# Reading an antibody interface with a HEAT repeat protein

The starting design was an antibody Fv, a pair of heavy and light variable domains, set against a HEAT repeat domain-containing protein from Myxococcota. All structures and effects on binding described here came from computational prediction, with no laboratory measurement behind them.

Target sequence: MAEHLRYEPIDPLSWDEVEERVATGGPDLHKVPIAVSLYADDPARALELLLTLATHEDGTVRGNALLGFGHLARRFRALPRERVDPLLQAGLSDPHPHVRRQAHYGLADVDHFAPH

Starting design: VH: EVKLVESGGGLVQPGGSLTLSCATSGFTFSSSWMYWVRQTPEKRLEWVAYIIGPVNLIYYSDAVKGRFTISRDNAKNTLFLQMSRLKSEDTAVYYCARNYFWIIGYWGQGTSVTVSS VL: DVVMTQTPLSLPVSLGDQASISCRSSQSLDLWSFSNSLHWYLQKPGQSPKLLIYKVSKRASGVPDRFSGSGSGTDFTLKISRVEAEDLGVYFCSQSQPLGPITFGGGTKLEIK

Predicted starting complex, target first:
């Protein structure tokens, strides 16, 4: 189950495109956390978005936001763990299987690249 | 039309307990972030607690941690604040509020709590 | 953690004047603190607070364009270009970030001279 990124590369999005997709909630919203975490040039703005989307009612969106914390840790080698860790821990026992998988991968990256 | 209506305030002695309720309508309650914020007699605003939906993470200010409990009943669209071991410093108008993004955006009218001998 | 200091505590004005209210945070923002985490609320007499400006400079729905917010780092300003009677009340600045504590300034009372 590695299909979340392997078959369709995620293209960068402008902040205007990100805001529009979040506002409209279309079928591709689950791609937004990935695009932002991989490519966004403003780490604080990316983090705020991921923290918000990690609470989203759609498990594919919130799971991808959890994976996105791993991407930020990999890119910036730092992350405010006290704000991020509660979401990752909640994700490990989330009722949605995608969220559990993404929490596992996200936490592994965060522990490796942005240790306490 | 976001609607937030607090109730349950009143006069209570120090060391006492009180439970506030906030009836809500006009939004998806279970996925919203919900807040209690209080305004002291000196008119200062202080956050009390918030609960994040749908994941139900809970945060308390240091002033109330261990004494107050925030909870919600999604079936009834109702937010609660259980207050115990009340002190005179807890005297305030208590507002229920709802998020706009991660920001306190929509406020109720408040319910008054007075802790006095 | 963060302390928000508002000045002045009271701002007497004549109708039609420009007004300016300052909010200063005790800590500068770091790499992970988005500089637009500063918001403004207005509490009119006898009412609950209402969101006025969010993310430093964005007006909430229904807020007239005579209100503007600006600032960065530790220093933020709310300006009213032409004060009207409906603008009277207490203004609060507030800092919040997702999953963090929320703080409010002490308030600035805008009142008629």
């Amino acid at each position: 189950m590695a299909e979340h990124l392997r078959y369709e590369p995620i293209d960068p999005l402008s902040w205007d495109e990100v805001e529009e997709r979040v506002a409209t909630g279309g079928p591709d919203l689950h791609k937004v956390p990935i695009a932002v975490s991989l490519y966004a040039d403003d780490p604080a703005r990316a983090l705020e978005l991921l923290l918000t989307l990690a609470t989203h009612e759609d498990g594919t969106v919130r799971g991808n936001a959890l994976l996105g914390f791993g991407h930020l840790a990999r890119r910036f080698r730092a992350l405010p763990r006290e704000r991020v860790d509660p979401l990752l821990q909640a994700g490990l026992s989330d009722p949605h299987p995608h969220v559990r998988r993404q929490a596992h991968y996200g936490l592994a990256d965060v522990d490796h690249f942005a240790p306490h | 039309e976001v609607k937030l209506v607090e109730s349950g305030g009143g006069l209570v002695q120090p060391g006492g307990s009180l439970t506030l309720s906030c009836a809500t309508s006009g939004f998806t309650f279970s996925s919203s972030w919900m807040y209690w914020v209080r305004q002291t007699p000196e008119k200062r605003l202080e956050w009390v607690a918030y609960i994040i939906g749908p994941v139900n993470l809970i945060y308390y200010s240091d002033a109330v941690k261990g004494r107050f409990t925030i909870s919600r009943d999604n079936a009834k669209n109702t937010l609660f604040l259980q207050m115990s071991r009340l002190k005179s410093e807890d005297t305030a108008v208590y507002y229920c509020a709802r998020n706009y993004f991660w920001i306190i955006g929509y406020w109720g009218q408040g319910t008054s709590v007075t802790v006095s001998s | 953690d963060v302390v928000m200091t508002q000045t002045p505590l009271s701002l007497p004005v004549s109708l039609g004047d420009q007004a300016s209210i300052s909010c200063r945070s005790s800590q500068s923002l770091d790499l992970w603190s988005f500089s637009n985490s500063l918001h403004w609320y207005l509490q009119k007499p006898g009412q609950s607070p209402k969101l006025l400006i969010y993310k430093v400079s964005k007006r909430a729905s229904g807020v007239p364009d005579r209100f503007s917010g600006s600032g960065s780092g530790t220093d933020f300003t709310l300006k009213i270009s032409r004060v009207e009677a409906e603008d009277l009340g207490v203004y609060f600045c507030s800092q919040s970030q997702p999953l963090g504590p929320i703080t409010f300034g002490g308030g600035t009372k805008l009142e008629i001279k």

Numbering runs sequentially along each chain. The prefixes H: and L: mark the antibody's heavy and light chains, and residues without a prefix belong to the target.

The Fv sat on a largely helical surface. H:W33 hydrogen-bonded to T55, with H:I52, H:P54 and H:V55 gathered around the same threonine. H:L57 lay against P86 and L87, and H:W102 against E48. In the light chain, L:W32 and its CDR-L1 neighbours covered the area around P43, while L:P98 and L:L99 reached E48, L51, R83 and L87.

## 1. H:G53L

H:G53, in CDR-H2, only grazed T55. With leucine there, the variant ranked better and became the running best.

The leucine also hardly met T55, while H:P54 lost its packing on T55 and L:W32 its contact with L72. The contacts did not explain the gain, though replacing a flexible glycine may have steadied the loop.

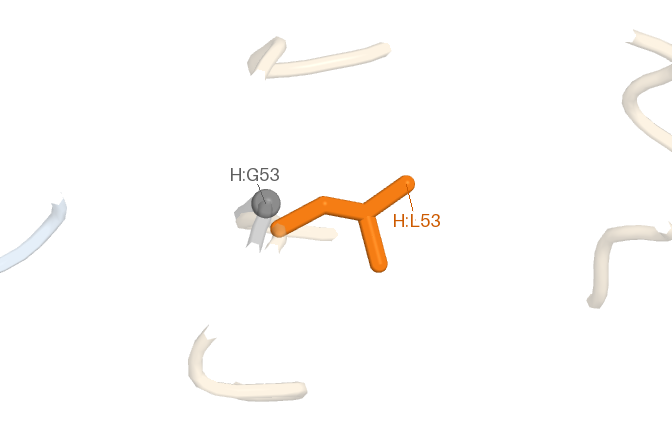
H:G53L, with the old side chain gray and the new one orange; target residues, blue in the close-ups, are too distant to appear here. Only one of the repeated predictions is pictured each time, with dashes for its possible hydrogen bonds; only those that persist from model to model count as bonds in the text.

## 2. H:P54V

The next residue in CDR-H2, H:P54, rested against E57 before valine replaced it. Predicted binding was stronger, and the change was carried forward.

H:V54 packed on T55, E57 and R62, and elsewhere L:K55 formed a salt bridge with E48. The branched side chain, freed of proline's ring constraint, probably fitted better against the carbon portions of these polar residues.

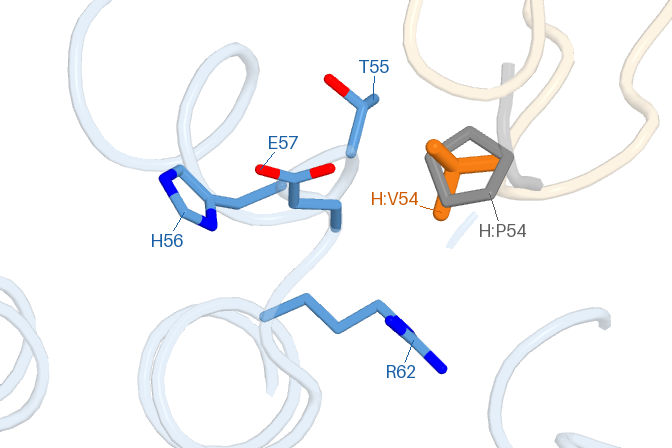
H:P54V beside T55, H56, E57 and R62.

## 3. H:Y59L

This variant put leucine in place of H:Y59, a CDR-H2 residue that just brushed P86. It ranked worse and was set aside.

The leucine found no consistent target contact, and the backbone hydrogen bond between L:W32 and R83 disappeared. The tyrosine may have supported the neighbouring loops despite touching so little of the target.

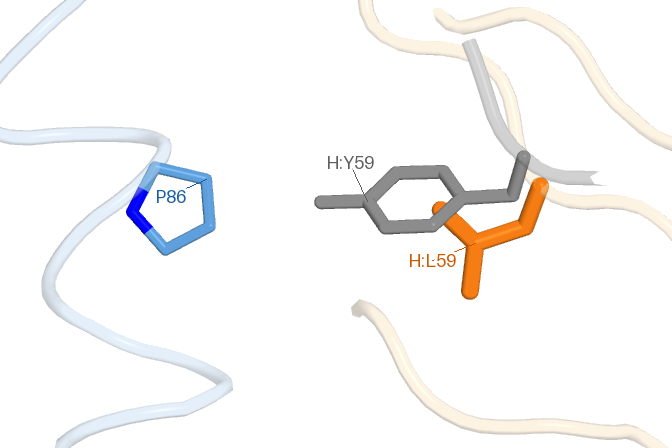
H:Y59L near P86.

## 4. L:L31I

In CDR-L1, L:L31 made only glancing contact with P43 and A44. Exchanging it for isoleucine left predicted binding about the same, so the leucine stayed.

The isoleucine skimmed A44. L:L99 gained packing on L51, while L:F34 lost packing on E48. A similar hydrophobic side chain at a loosely engaged position apparently offered little.

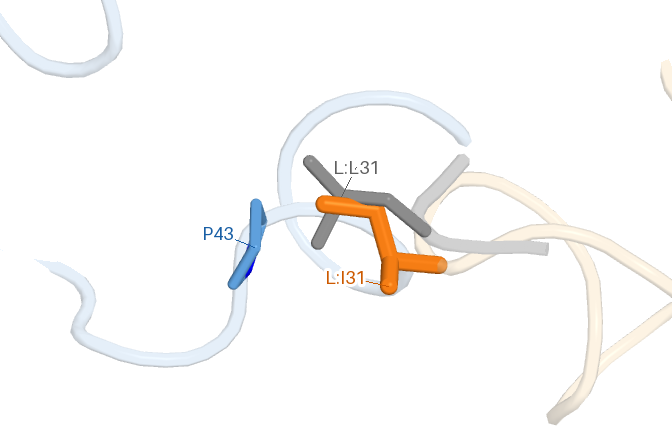
L:L31I near P43.

## 5. H:I52T

H:I52, which packed on T55 from CDR-H2, became threonine. The variant ranked far worse than the running best.

The prediction gave no reliable placement of the antibody, so new contacts could not be read. Threonine keeps isoleucine's branching but is smaller and more polar, suggesting that hydrophobic cover over T55 mattered.

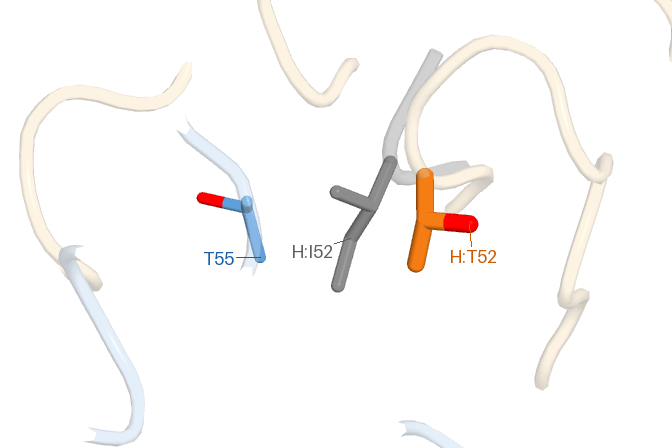
H:I52T beside T55, with the variant overlaid on the earlier pose.

## 6. L:W32R

Arginine replaced L:W32, whose ring lay among P43, L47, F76, A78, L79 and P80 and which shared a backbone hydrogen bond with R83. Predicted binding became much weaker, and the tryptophan was kept.

The arginine managed only a faint contact with A44. A flexible, charged side chain was probably a poor substitute for a broad ring in this nonpolar patch.

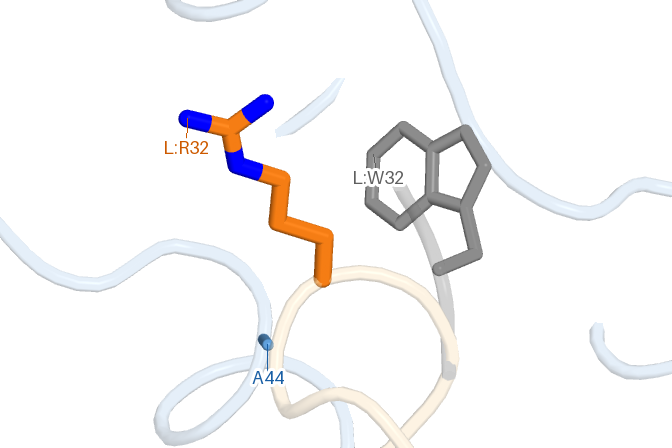
L:W32R near A44, with the previous binder overlaid on the new pose.

## 7. H:V54A

Here alanine replaced H:V54, which packed on T55, E57 and R62. The result ranked worse, leaving valine in place.

Alanine retained only a light touch on T55. Since valine outperformed both proline and alanine, its advantage probably came from the reach and shape of its side chain, beyond simply removing proline.

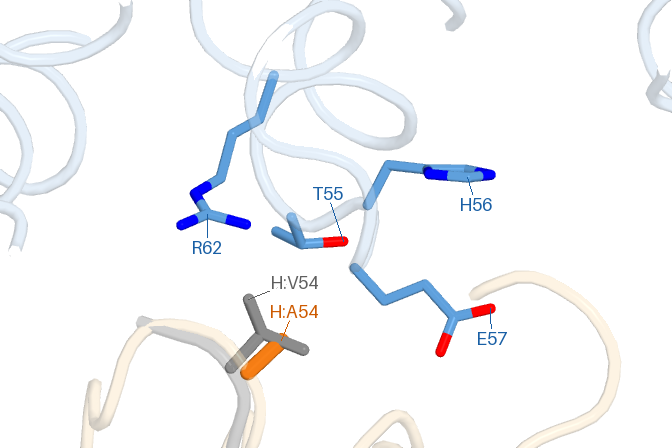
H:V54A beside T55, H56, E57 and R62.

## 8. H:L57Y/L:P98E

Two residues changed together: H:L57, lying on P86 and L87, and L:P98, lying on E48 and L51. This pair ranked far worse and was dropped.

No dependable pose emerged. Tyrosine may have been too bulky for the leucine's place, and glutamate may have been repelled by E48, but neither effect was isolated.

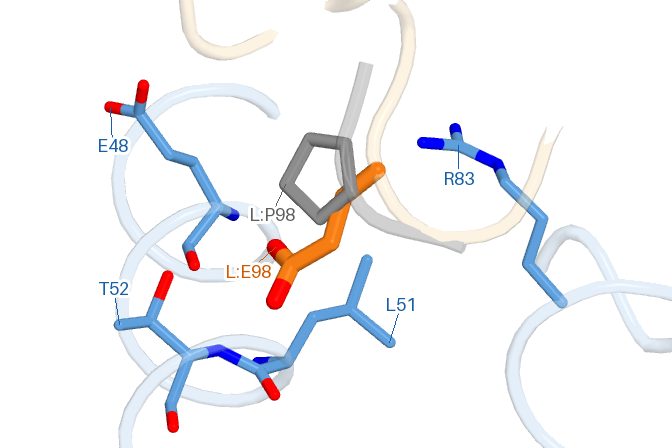
L:P98E among E48, L51, T52 and R83, with the variant overlaid on the earlier pose.

## 9. L:W32Y/L:L99I

L:W32 filled the nonpolar patch around L47 and F76, while L:L99 in CDR-L3 packed on R83 and L87. With tyrosine and isoleucine in their places, predicted binding was much weaker. Neither change was kept.

The complex could not be placed with confidence. Both changes preserved the broad chemical class, yet a smaller ring, a shifted branch point or both may have spoiled the fit.

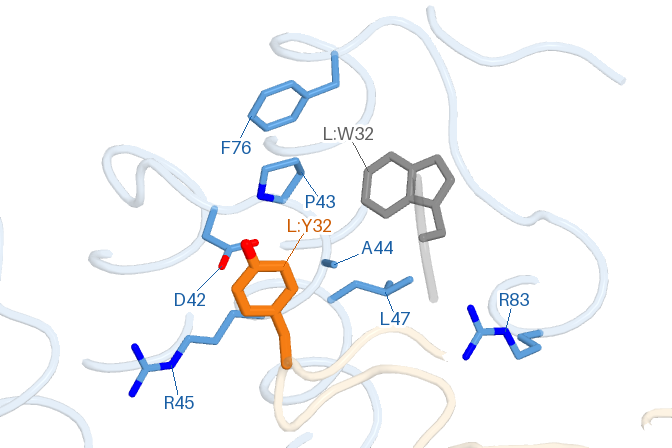
L:W32Y near P43, L47, F76 and R83, with the variant overlaid on the earlier pose.

## 10. H:L57E

Glutamate took the place of H:L57, the CDR-H2 residue against P86 and L87. This variant ranked far worse and was discarded.

Its pose was too uncertain to interpret. Proline and leucine offer a carboxylate no charged partner, so losing hydrophobic packing while burying a charge was a plausible cause.

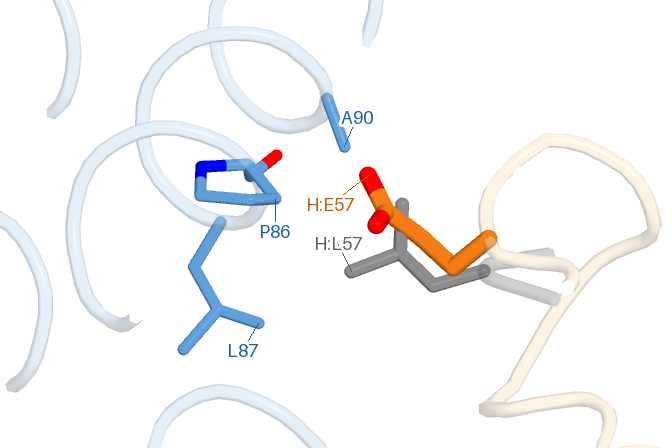
H:L57E near P86, L87 and A90, with the variant overlaid on the earlier pose.

## 11. H:I52K/L:K55Y

These changes replaced H:I52, packed on T55, and L:K55, the CDR-L2 residue salt-bridged to E48. Much weaker predicted binding followed, and the running best stood.

There was no trustworthy pose. Lysine introduced charge where threonine had already fared poorly, and tyrosine could not supply the salt bridge. Either or both could have been responsible.

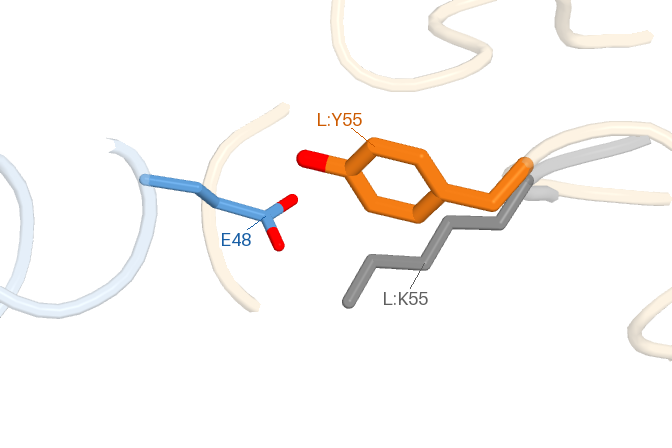
L:K55Y near E48, with the variant overlaid on the earlier pose.

## 12. H:S31Y/L:L99F

H:S31 in CDR-H1 touched E57, and L:L99 touched R83 and L87. Making both aromatic gave a variant that ranked far worse and was not retained.

H:Y31 still met E57, and L:F99 added L51 to its predecessor's contacts. H:F101 reached T52, but H:V54 lost E57 and R62, and H:V55 moved from T55 to L87 and A90. One or both larger rings may have displaced CDR-H2, at a cost the added contacts did not repay.

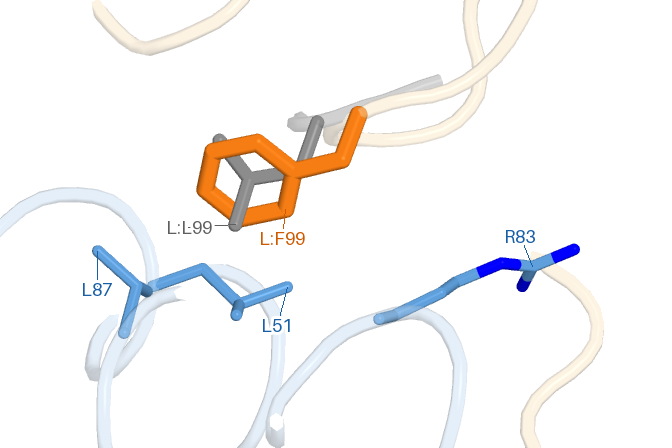
L:L99F among L51, R83 and L87.

## 13. H:T28K

H:T28, in CDR-H1, barely reached E57. With lysine there, the ranking was essentially unchanged, and the threonine remained.

The lysine packed on E57 and formed a salt bridge with it, while H:S31 gained a hydrogen bond to the same residue. Such interactions at an interface's edge compete with water, which may explain why they brought no clear benefit.

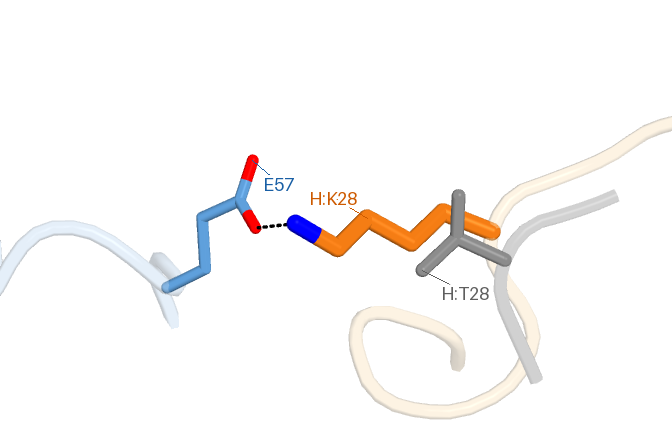
H:T28K beside E57.

## 14. L:L31R/L:F34L

Both changes fell in CDR-L1, where L:L31 grazed P43 and A44, and L:F34 packed on A44 and E48. Predicted binding was stronger, making this the running best.

L:R31 packed on F76, and its backbone hydrogen-bonded to that of A44. L:L34 kept the phenylalanine's partners. L:L99 gained L51, although L:Q97 lost a hydrogen bond to R83. The loop may have settled more closely against the target, but neither change could be credited alone.

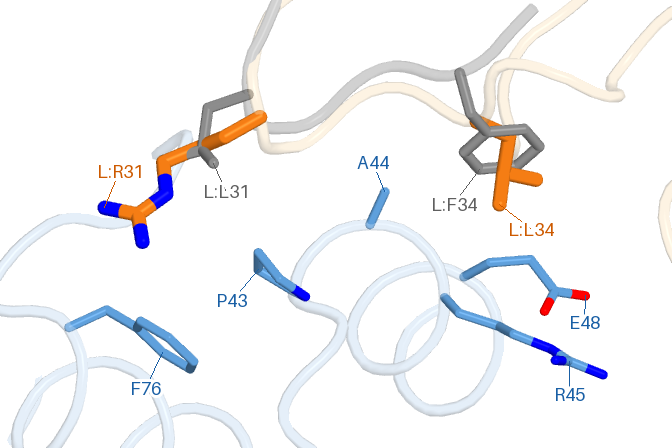
L:L31R/L:F34L near P43, A44, R45, E48 and F76.

## 15. L:W32E

Glutamate replaced L:W32, which now touched L72 along with the rest of its nonpolar patch and kept the backbone hydrogen bond to R83. The variant ranked far worse and was rejected.

The glutamate packed only on P80 and sat near the like-charged E82. L:R31 lost its bond to A44, and L:L34 shifted from A44 and E48 to L47. New R83 contacts from L:Q97 and L:L99 did not compensate. Since arginine also fared badly here, losing the ring was probably the main problem.

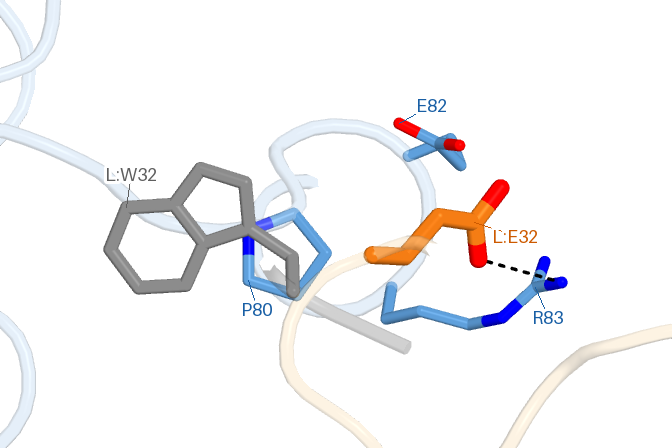
L:W32E near P80, E82 and R83, with the previous binder overlaid on the new pose.

## What this target wants from a binder

The best design was variant 14, carrying H:G53L/H:P54V/L:L31R/L:F34L. It ranked far better than the start, and its interface was predicted with confidence.

Final design: VH: EVKLVESGGGLVQPGGSLTLSCATSGFTFSSSWMYWVRQTPEKRLEWVAYIILVVNLIYYSDAVKGRFTISRDNAKNTLFLQMSRLKSEDTAVYYCARNYFWIIGYWGQGTSVTVSS VL: DVVMTQTPLSLPVSLGDQASISCRSSQSLDRWSLSNSLHWYLQKPGQSPKLLIYKVSKRASGVPDRFSGSGSGTDFTLKISRVEAEDLGVYFCSQSQPLGPITFGGGTKLEIK

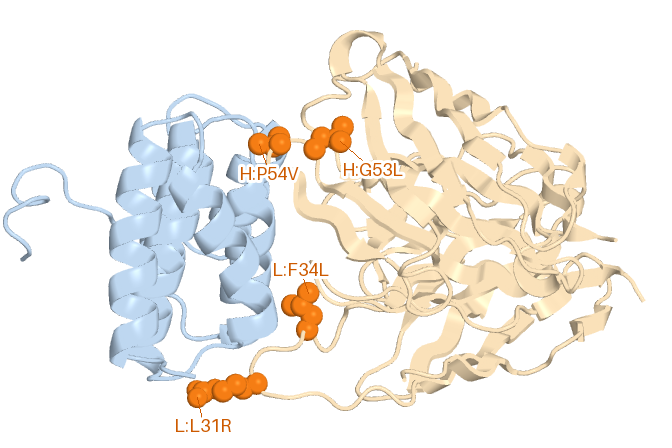
The final complex, with the target pale blue, the binder pale orange and side chains that differ from the start shown as orange spheres.

The predictions favored close nonpolar fit: tryptophan at L:32 in the patch around L47 and F76, isoleucine at H:52 against T55, valine at H:54 reaching T55, E57 and R62, and leucine at H:57 over P86 and L87. They also favored leucine at H:53 and tyrosine at H:59, perhaps for loop support, and L:R31 together with L:L34.

Polar contacts accompanied this packing in the final model. H:W33 hydrogen-bonded to T55 and H:W102 to E48, while L:K55 and L:K58 formed salt bridges with E48 and E19. L:P98 and L:L99 covered L51. The individual value of these contacts remained untested.

The predictions argued against charge at L:32 or H:57, a polar side chain at H:52 and a smaller one at H:54. Extra aromatic bulk at H:31 and L:99 together was also disfavored, and an added salt bridge to E57 gave no clear predicted advantage.